# Tuning a nanobody against a GNAT family N-acetyltransferase

The starting design was a nanobody (VHH) set against a GNAT family N-acetyltransferase from Actinomycetota, with the target sequence possibly representing one domain of the protein. All structures and binding changes here came from computation, and none was observed in an experiment.

Target: MDGAATRVSFRFATQDDVPAIVALVESAYRGDGSRIGWTTEADLLHGQRTDAAMVAESMSRPGLYVLLAFDGGEMVGSCELSDPSVAPQSPRGSGRAAYLGMFAVQPSLQGAGVGRAILEEAVRIARDEWGADALELTTIRQREDLIAWYERRGFTRTGEYRAFPYGDERYGKPQRDDLEQAVLSRPLR

Starting nanobody: EVQLVESGGGLVQAGGSLRLSCAASGSTVSDNNMGWYRQAPGKQRVVVASILSSGQTVYSNSVKGRFTISRDNAKNTVYLQMNSLKPEDTAVYYCWLKDINNKVYWGQGTQVTVSS

The two are predicted to dock like this:
Amino acid sequence: MDGAATRVSFRFATQDDVPAIVALVESAYRGDGSRIGWTTEADLLHGQRTDAAMVAESMSRPGLYVLLAFDGGEMVGSCELSDPSVAPQSPRGSGRAAYLGMFAVQPSLQGAGVGRAILEEAVRIARDEWGADALELTTIRQREDLIAWYERRGFTRTGEYRAFPYGDERYGKPQRDDLEQAVLSRPLR
Amino acid sequence: EVQLVESGGGLVQAGGSLRLSCAASGSTVSDNNMGWYRQAPGKQRVVVASILSSGQTVYSNSVKGRFTISRDNAKNTVYLQMNSLKPEDTAVYYCWLKDINNKVYWGQGTQVTVSS
């Protein structure tokens, strides 16, 4: 039952999904699932929140999608994906790179392979449906455990960093003044 | 087939106003998310304003307070009222529609030029 019964299905979100997406993302970022590795997000950030209006607006834009993952009808994970052929460019601005953001997995299912499944579906969409040359993301540089997780899945550090968006409530209240976002990239060709 | 036809662009002096129109056929404007992107010379296409199927409106910070997006369901048309225009508003403005299947349609673009 356990291994054979875990089947994740995927679809893009519609505006009707916004309340469920907000609940999932807030649960993932407030919950124990945000505490991974030696430096947890709880040590670096407090009070991350997802605004329903921001999710609705993001999904309304051309080329921005929210990919939803379901297990037995229950929403168990999500991520935001951008199609580089339609609109806004990757953080690096080179080539045709898709962007992955707002990655969330239901806390009770972390460690059950849901995160890997979502990431591989995002890769498949970007590569096979959009023809993207790479999939890029940003994450807090100090989350070395999370970066290592991405590296095991084919991402590499680009050497580029972005200033942490201090004052942007979507990223929480930083507990340190030395936070940066590392840019990671996975080639898809 | 969904088609979007923009109109209302042109040359205007700084401080002036223009109203852009986006007439849709093959889809209903109130059922879909719609909006405007613009592309300045040598720049990437960026968001200007959106009107969601719910009626919610959203604006980029650079146009907030100066631009107003609206729709007229009877005419199946979305408008962008642009007031207090600045030279940095010079761009090709593109209307877009995103349907319930996440498919995106674009208009041909209309040029707005703001002289100093």

Residues are numbered sequentially along each chain, without an antibody numbering scheme.

The nanobody sat over the end of a target helix and the loop after it. From CDR1 and CDR2, N33, L52 and V58 rested against the target's A56, E57 and S60. In CDR3, K98 hydrogen-bonded to the backbone of target M59, R61 and L64, while N102 met target Y65. The nanobody's W96 and V104, with framework residues Y37 and W106, gathered around target P62.

Each step altered the template, meaning the best design up to that point, and was compared with it.

## 1. L52Q

With L52Q in CDR2, predicted binding was stronger. Leucine had packed against target A56 and S60, whereas glutamine kept only S60. Elsewhere, the nanobody's N33 gained a hydrogen bond to the target's S60 backbone, and its Y37 began to pack and hydrogen-bond with target R61. The nanobody also lost packing, between V58 and target E57, W96 and target S60, and N102 and target Y65.

The benefit may have come from this resettling of the interface more than from the glutamine's own contact. L52Q entered the template.

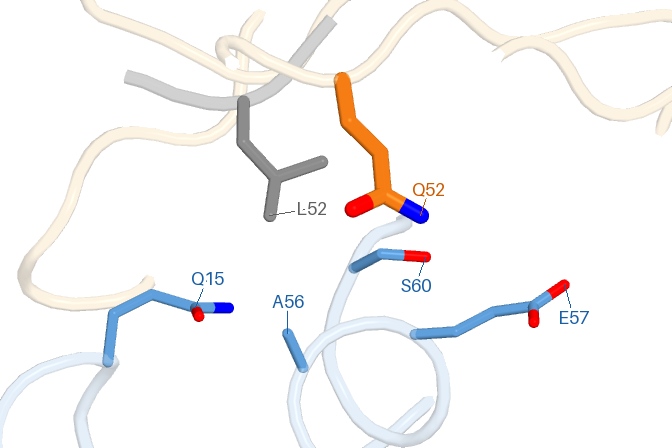
L52Q is shown with the old side chain in gray, the new one in orange, and target residues Q15, A56, E57 and S60 in blue. Dashes in these pictures mark polar contacts in a single prediction; some don't hold up in repeat predictions, and the text doesn't count them.

## 2. W96A and I100Y

Combining W96A and I100Y in CDR3 was predicted to diminish binding sharply, and the variant could not be placed reliably on the target. W96 had lain against target R61 and P62, while I100 only grazed target T14 and Q15. Losing the broad indole ring probably left a gap, but the bulky tyrosine could also have interfered. Neither substitution was kept.

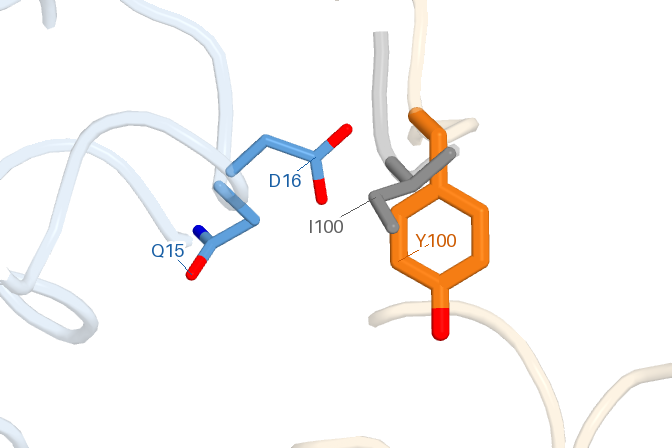
I100Y is overlaid on the template's pose near target Q15 and D16.

## 3. N102F

N102F, also in CDR3, made predicted binding much weaker and left the binding mode uncertain. The asparagine had hydrogen-bonded to the backbone of target A13. A phenyl ring cannot make that bond and may have been too large for the space. The template kept N102.

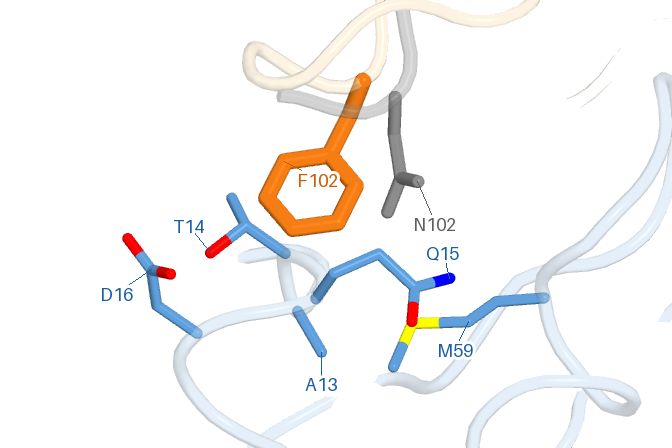
N102F is overlaid on the template's pose beside target A13, T14, Q15, D16 and M59.

## 4. K98F and N102D

For the CDR3 pair K98F and N102D, predicted binding was far weaker, with no dependable placement. K98 had packed against target R61 and bonded to the backbone of target M59, R61 and L64. Phenylalanine has no donor for those carbonyls, and aspartate likewise could not donate a bond to target A13 as asparagine can. Either loss might have been responsible, and both substitutions were dropped.

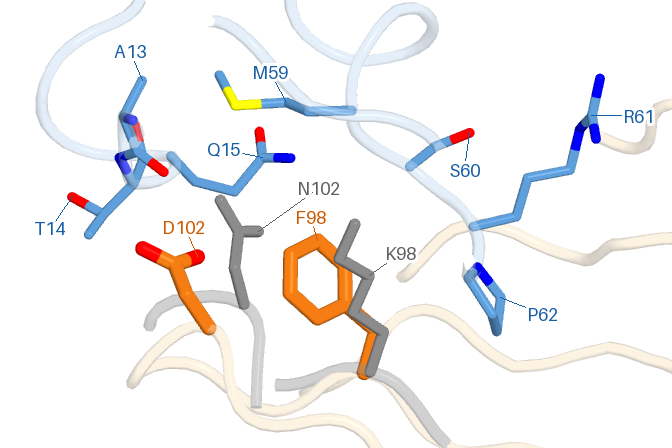
K98F and N102D are overlaid on the template's pose among target A13, T14, Q15, M59, S60, R61 and P62.

## 5. K98R and N102I

At the same positions, K98R and N102I together were predicted to boost binding. Arginine preserved the lysine's backbone hydrogen bonds and its packing on target R61. Isoleucine gave up the bond to target A13 and instead packed against target M59 and Y65.

A guanidinium group suits a cluster of carbonyl oxygens, and a branched aliphatic chain suits methionine and tyrosine neighbors. Both were plausible contributors, though their effects could not be separated. The template took both.

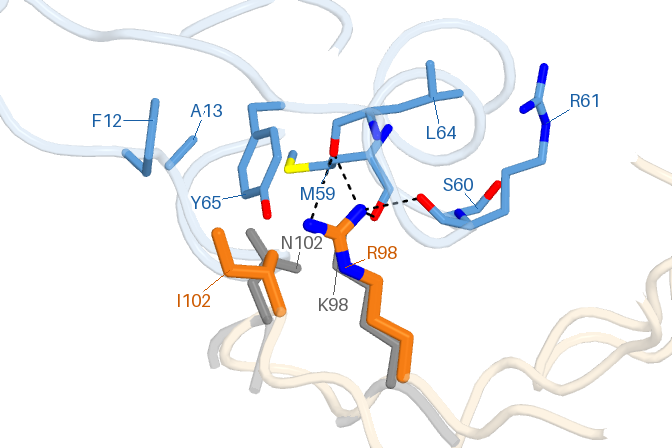
K98R and N102I are shown with target F12, A13, M59, S60, R61, L64 and Y65.

## 6. Q56K

Q56K in CDR2 was predicted to diminish binding greatly. The glutamine had no steady contact with the target, and the lysine formed a salt bridge with target E57, but the nanobody's pose shifted as well. That movement may have cost more than an exposed ion pair could repay. Q56 stayed.

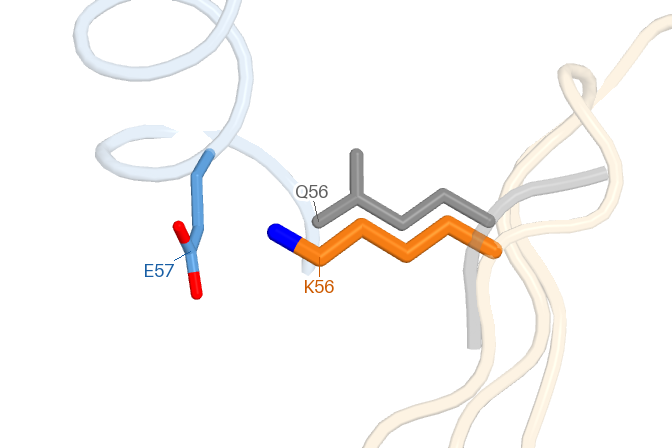
Q56K is shown with target E57.

## 7. W96M

Predicted binding was much weaker with W96M in CDR3, and no trustworthy pose emerged. Methionine is hydrophobic, but it lacks the flat, rigid face that tryptophan had presented to target R61 and P62. Together with step 2, this suggested that the position needed the ring's size and shape. The template retained W96.

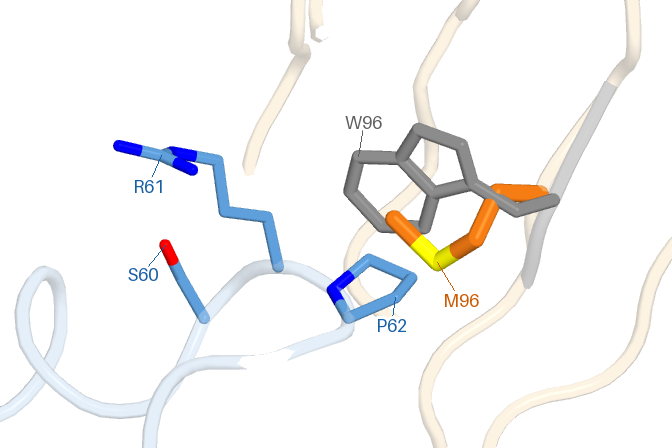
W96M is overlaid on the template's pose beside target S60, R61 and P62.

## 8. I100P

The CDR3 substitution I100P gave stronger predicted binding. In this template, isoleucine already packed against target Q15 and shared a backbone-to-backbone hydrogen bond with it. Proline did the same, so the contacts did not explain the gain. One possibility is that its ring held the loop in a suitable shape while leaving its carbonyl free to accept the bond. I100P was carried forward.

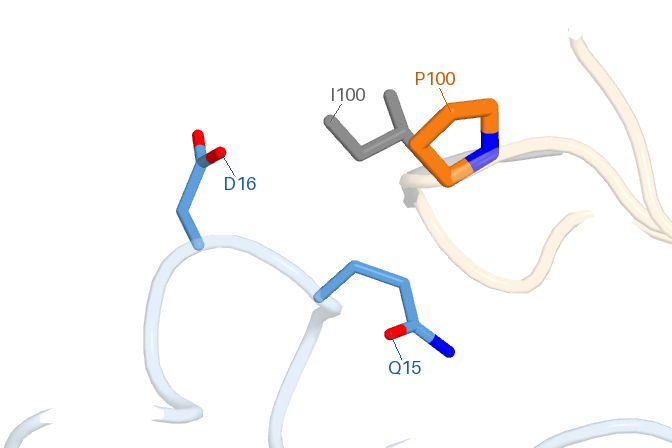
I100P is shown with target Q15 and D16.

## 9. Q56K

On the template containing P100, Q56K left predicted binding about the same. A glancing contact with target E57 became a salt bridge, which perhaps did little more than offset the cost of stripping water from the charges. The large penalty of step 6 did not recur, suggesting that it depended on the background. The template was unchanged.

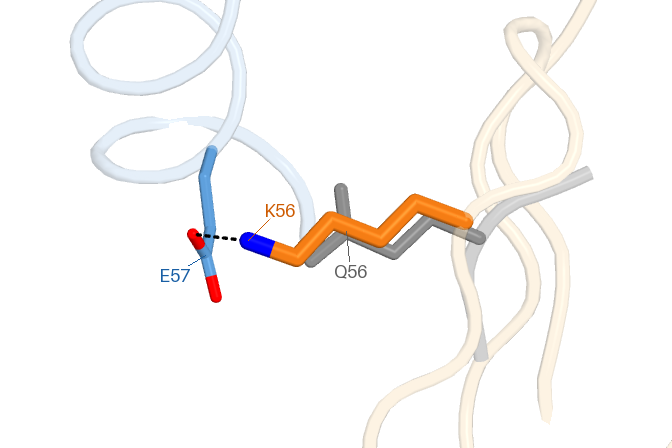
Q56K is shown beside target E57.

## 10. Q56K and N101S

Pairing Q56K with N101S in CDR3 made no appreciable difference to predicted binding. The lysine again bridged to target E57, and serine only brushed target T14, as asparagine had. Position 101 appeared peripheral enough to accept another small polar residue. Neither substitution was adopted.

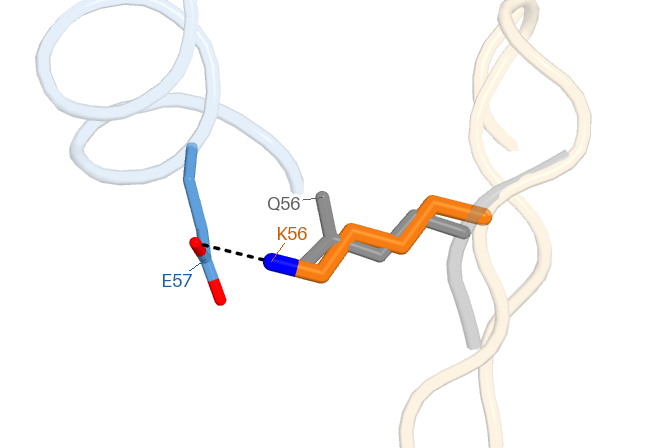
The Q56K substitution of this pair is shown with target E57.

## 11. R98P

R98P in CDR3 was predicted to diminish binding severely, and the complex could not be modelled with confidence. Proline has neither the reach nor the donors to replace arginine's bonds to the backbone of target M59, R61 and L64. It may also have distorted the loop. R98 remained.

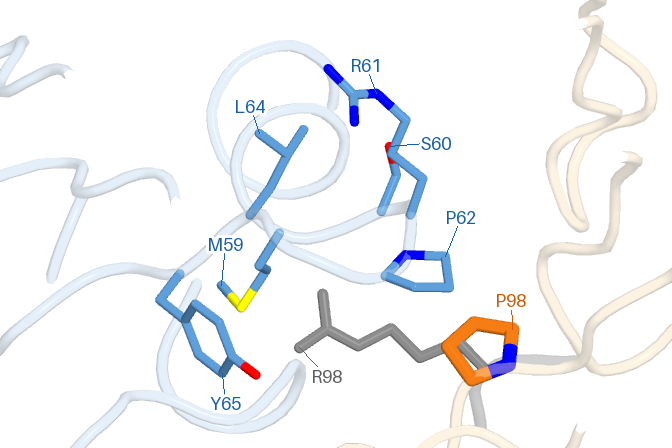
R98P is overlaid on the template's pose with target M59, S60, R61, P62, L64 and Y65.

## 12. D99T and N101S

With D99T and N101S in CDR3, predicted binding was far weaker and the pose was unresolved. D99 had made no lasting contact with the target, and N101 had only skimmed target T14, so the contacts offered no explanation. Since N101S had been tolerated in step 10, D99T was the likelier cause. Both were discarded.

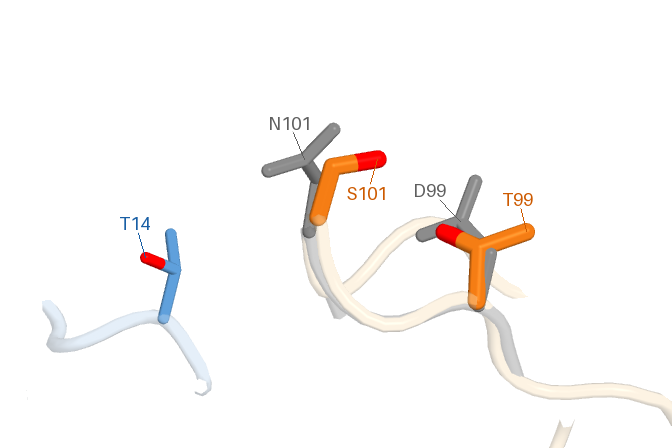
N101S and D99T are overlaid on the template's pose near target T14.

## 13. Q52L

Restoring the original CDR2 leucine with Q52L left predicted binding essentially level. Both side chains packed against target S60, and the nanobody's Q56 picked up a hydrogen bond to target E57. The advantage of glutamine in step 1 thus seemed to have faded once CDR3 had changed. The template kept Q52.

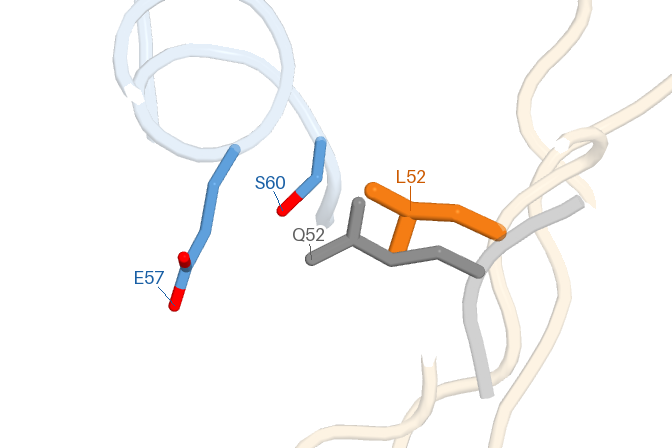
Q52L is shown with target E57 and S60.

## 14. R98Y

R98Y in CDR3 made predicted binding much weaker, without a credible placement on the target. Tyrosine's lone hydroxyl on a stiff ring was probably a poor replacement for a flexible, charged donor among the carbonyls of target M59, R61 and L64. This fitted the results with phenylalanine and proline there. Arginine was retained.

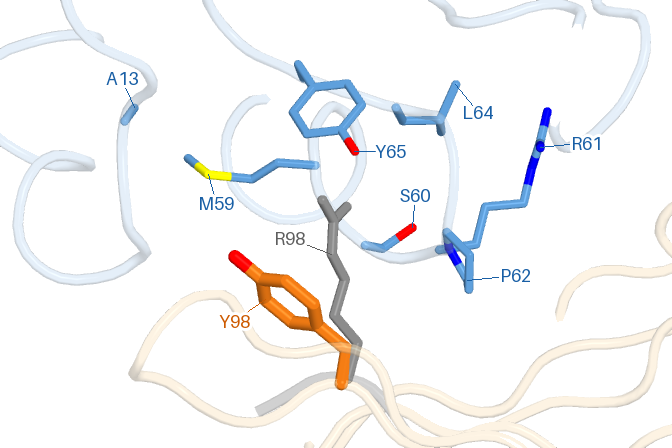
R98Y is overlaid on the template's pose among target A13, M59, S60, R61, P62, L64 and Y65.

## 15. D99T

On its own, D99T was predicted to diminish binding drastically, again leaving the pose in doubt. It was therefore enough to account for step 12, although the aspartate had no steady target contact. D99 may have supported the CDR3 turn that positioned its neighbors. It stayed in the template.

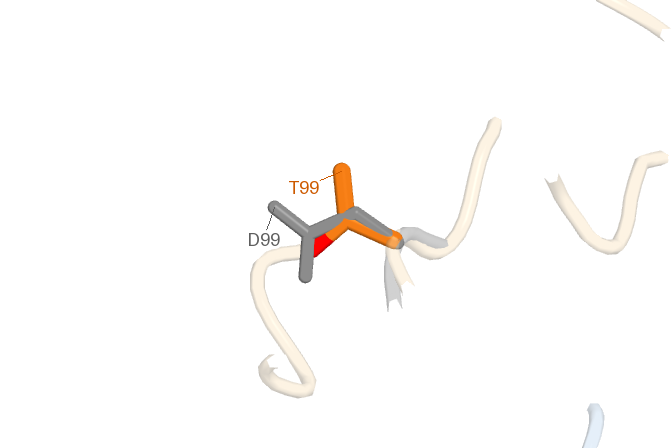
D99T is overlaid on the template's pose, with no target residue near enough to be drawn.

## 16. V104R

Predicted binding was far weaker for V104R in CDR3, and no reliable complex was obtained. Valine had packed against target P62. A long, charged side chain probably crowded that nonpolar contact and may have been repelled by target R61. The substitution was not kept.

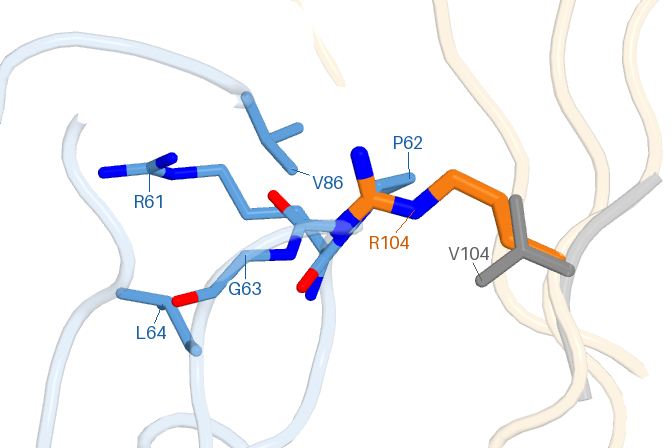
V104R is overlaid on the template's pose with target R61, P62, G63, L64 and V86.

## The resulting design

The best design overall was the template from step 8, carrying L52Q, K98R, I100P and N102I. Its predicted binding was much stronger than that of the starting nanobody, and its interface was modelled with confidence.

Final nanobody: EVQLVESGGGLVQAGGSLRLSCAASGSTVSDNNMGWYRQAPGKQRVVVASIQSSGQTVYSNSVKGRFTISRDNAKNTVYLQMNSLKPEDTAVYYCWLRDPNIKVYWGQGTQVTVSS

The framework contributed alongside the CDRs. Its Y37 hydrogen-bonded to target R61 and the P62 backbone, its V47 packed against target R61, and its Q44 bonded to the backbone of target P84 and G95.

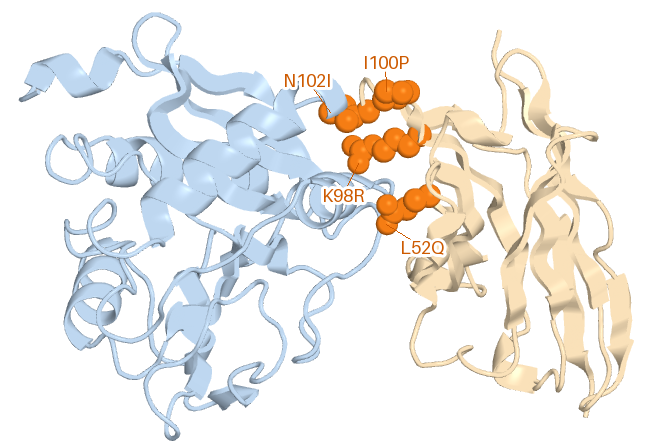
The whole final complex is shown with the target in pale blue, the nanobody in pale orange, and side chains that differ from the start as orange spheres.

## What this target wants from a binder

The predictions favored a binder built around the target's stretch from M59 to Y65. At nanobody position 98, that meant a long, positively charged donor, arginine or lysine, facing the target's backbone carbonyls. Around target R61 and P62, they favored tryptophan at 96 and a compact nonpolar residue such as valine at 104, supported by framework Y37 and W106. Proline at 100 suited the contact with target Q15, and isoleucine at 102, introduced together with R98, suited target Y65.

The predictions argued against rings at 98, smaller side chains at 96, phenylalanine at 102 and arginine at 104. They also favored keeping D99, despite its lack of steady target contact. Nanobody positions 52 and 101 allowed some latitude, while a salt bridge from position 56 to target E57 brought no predicted gain.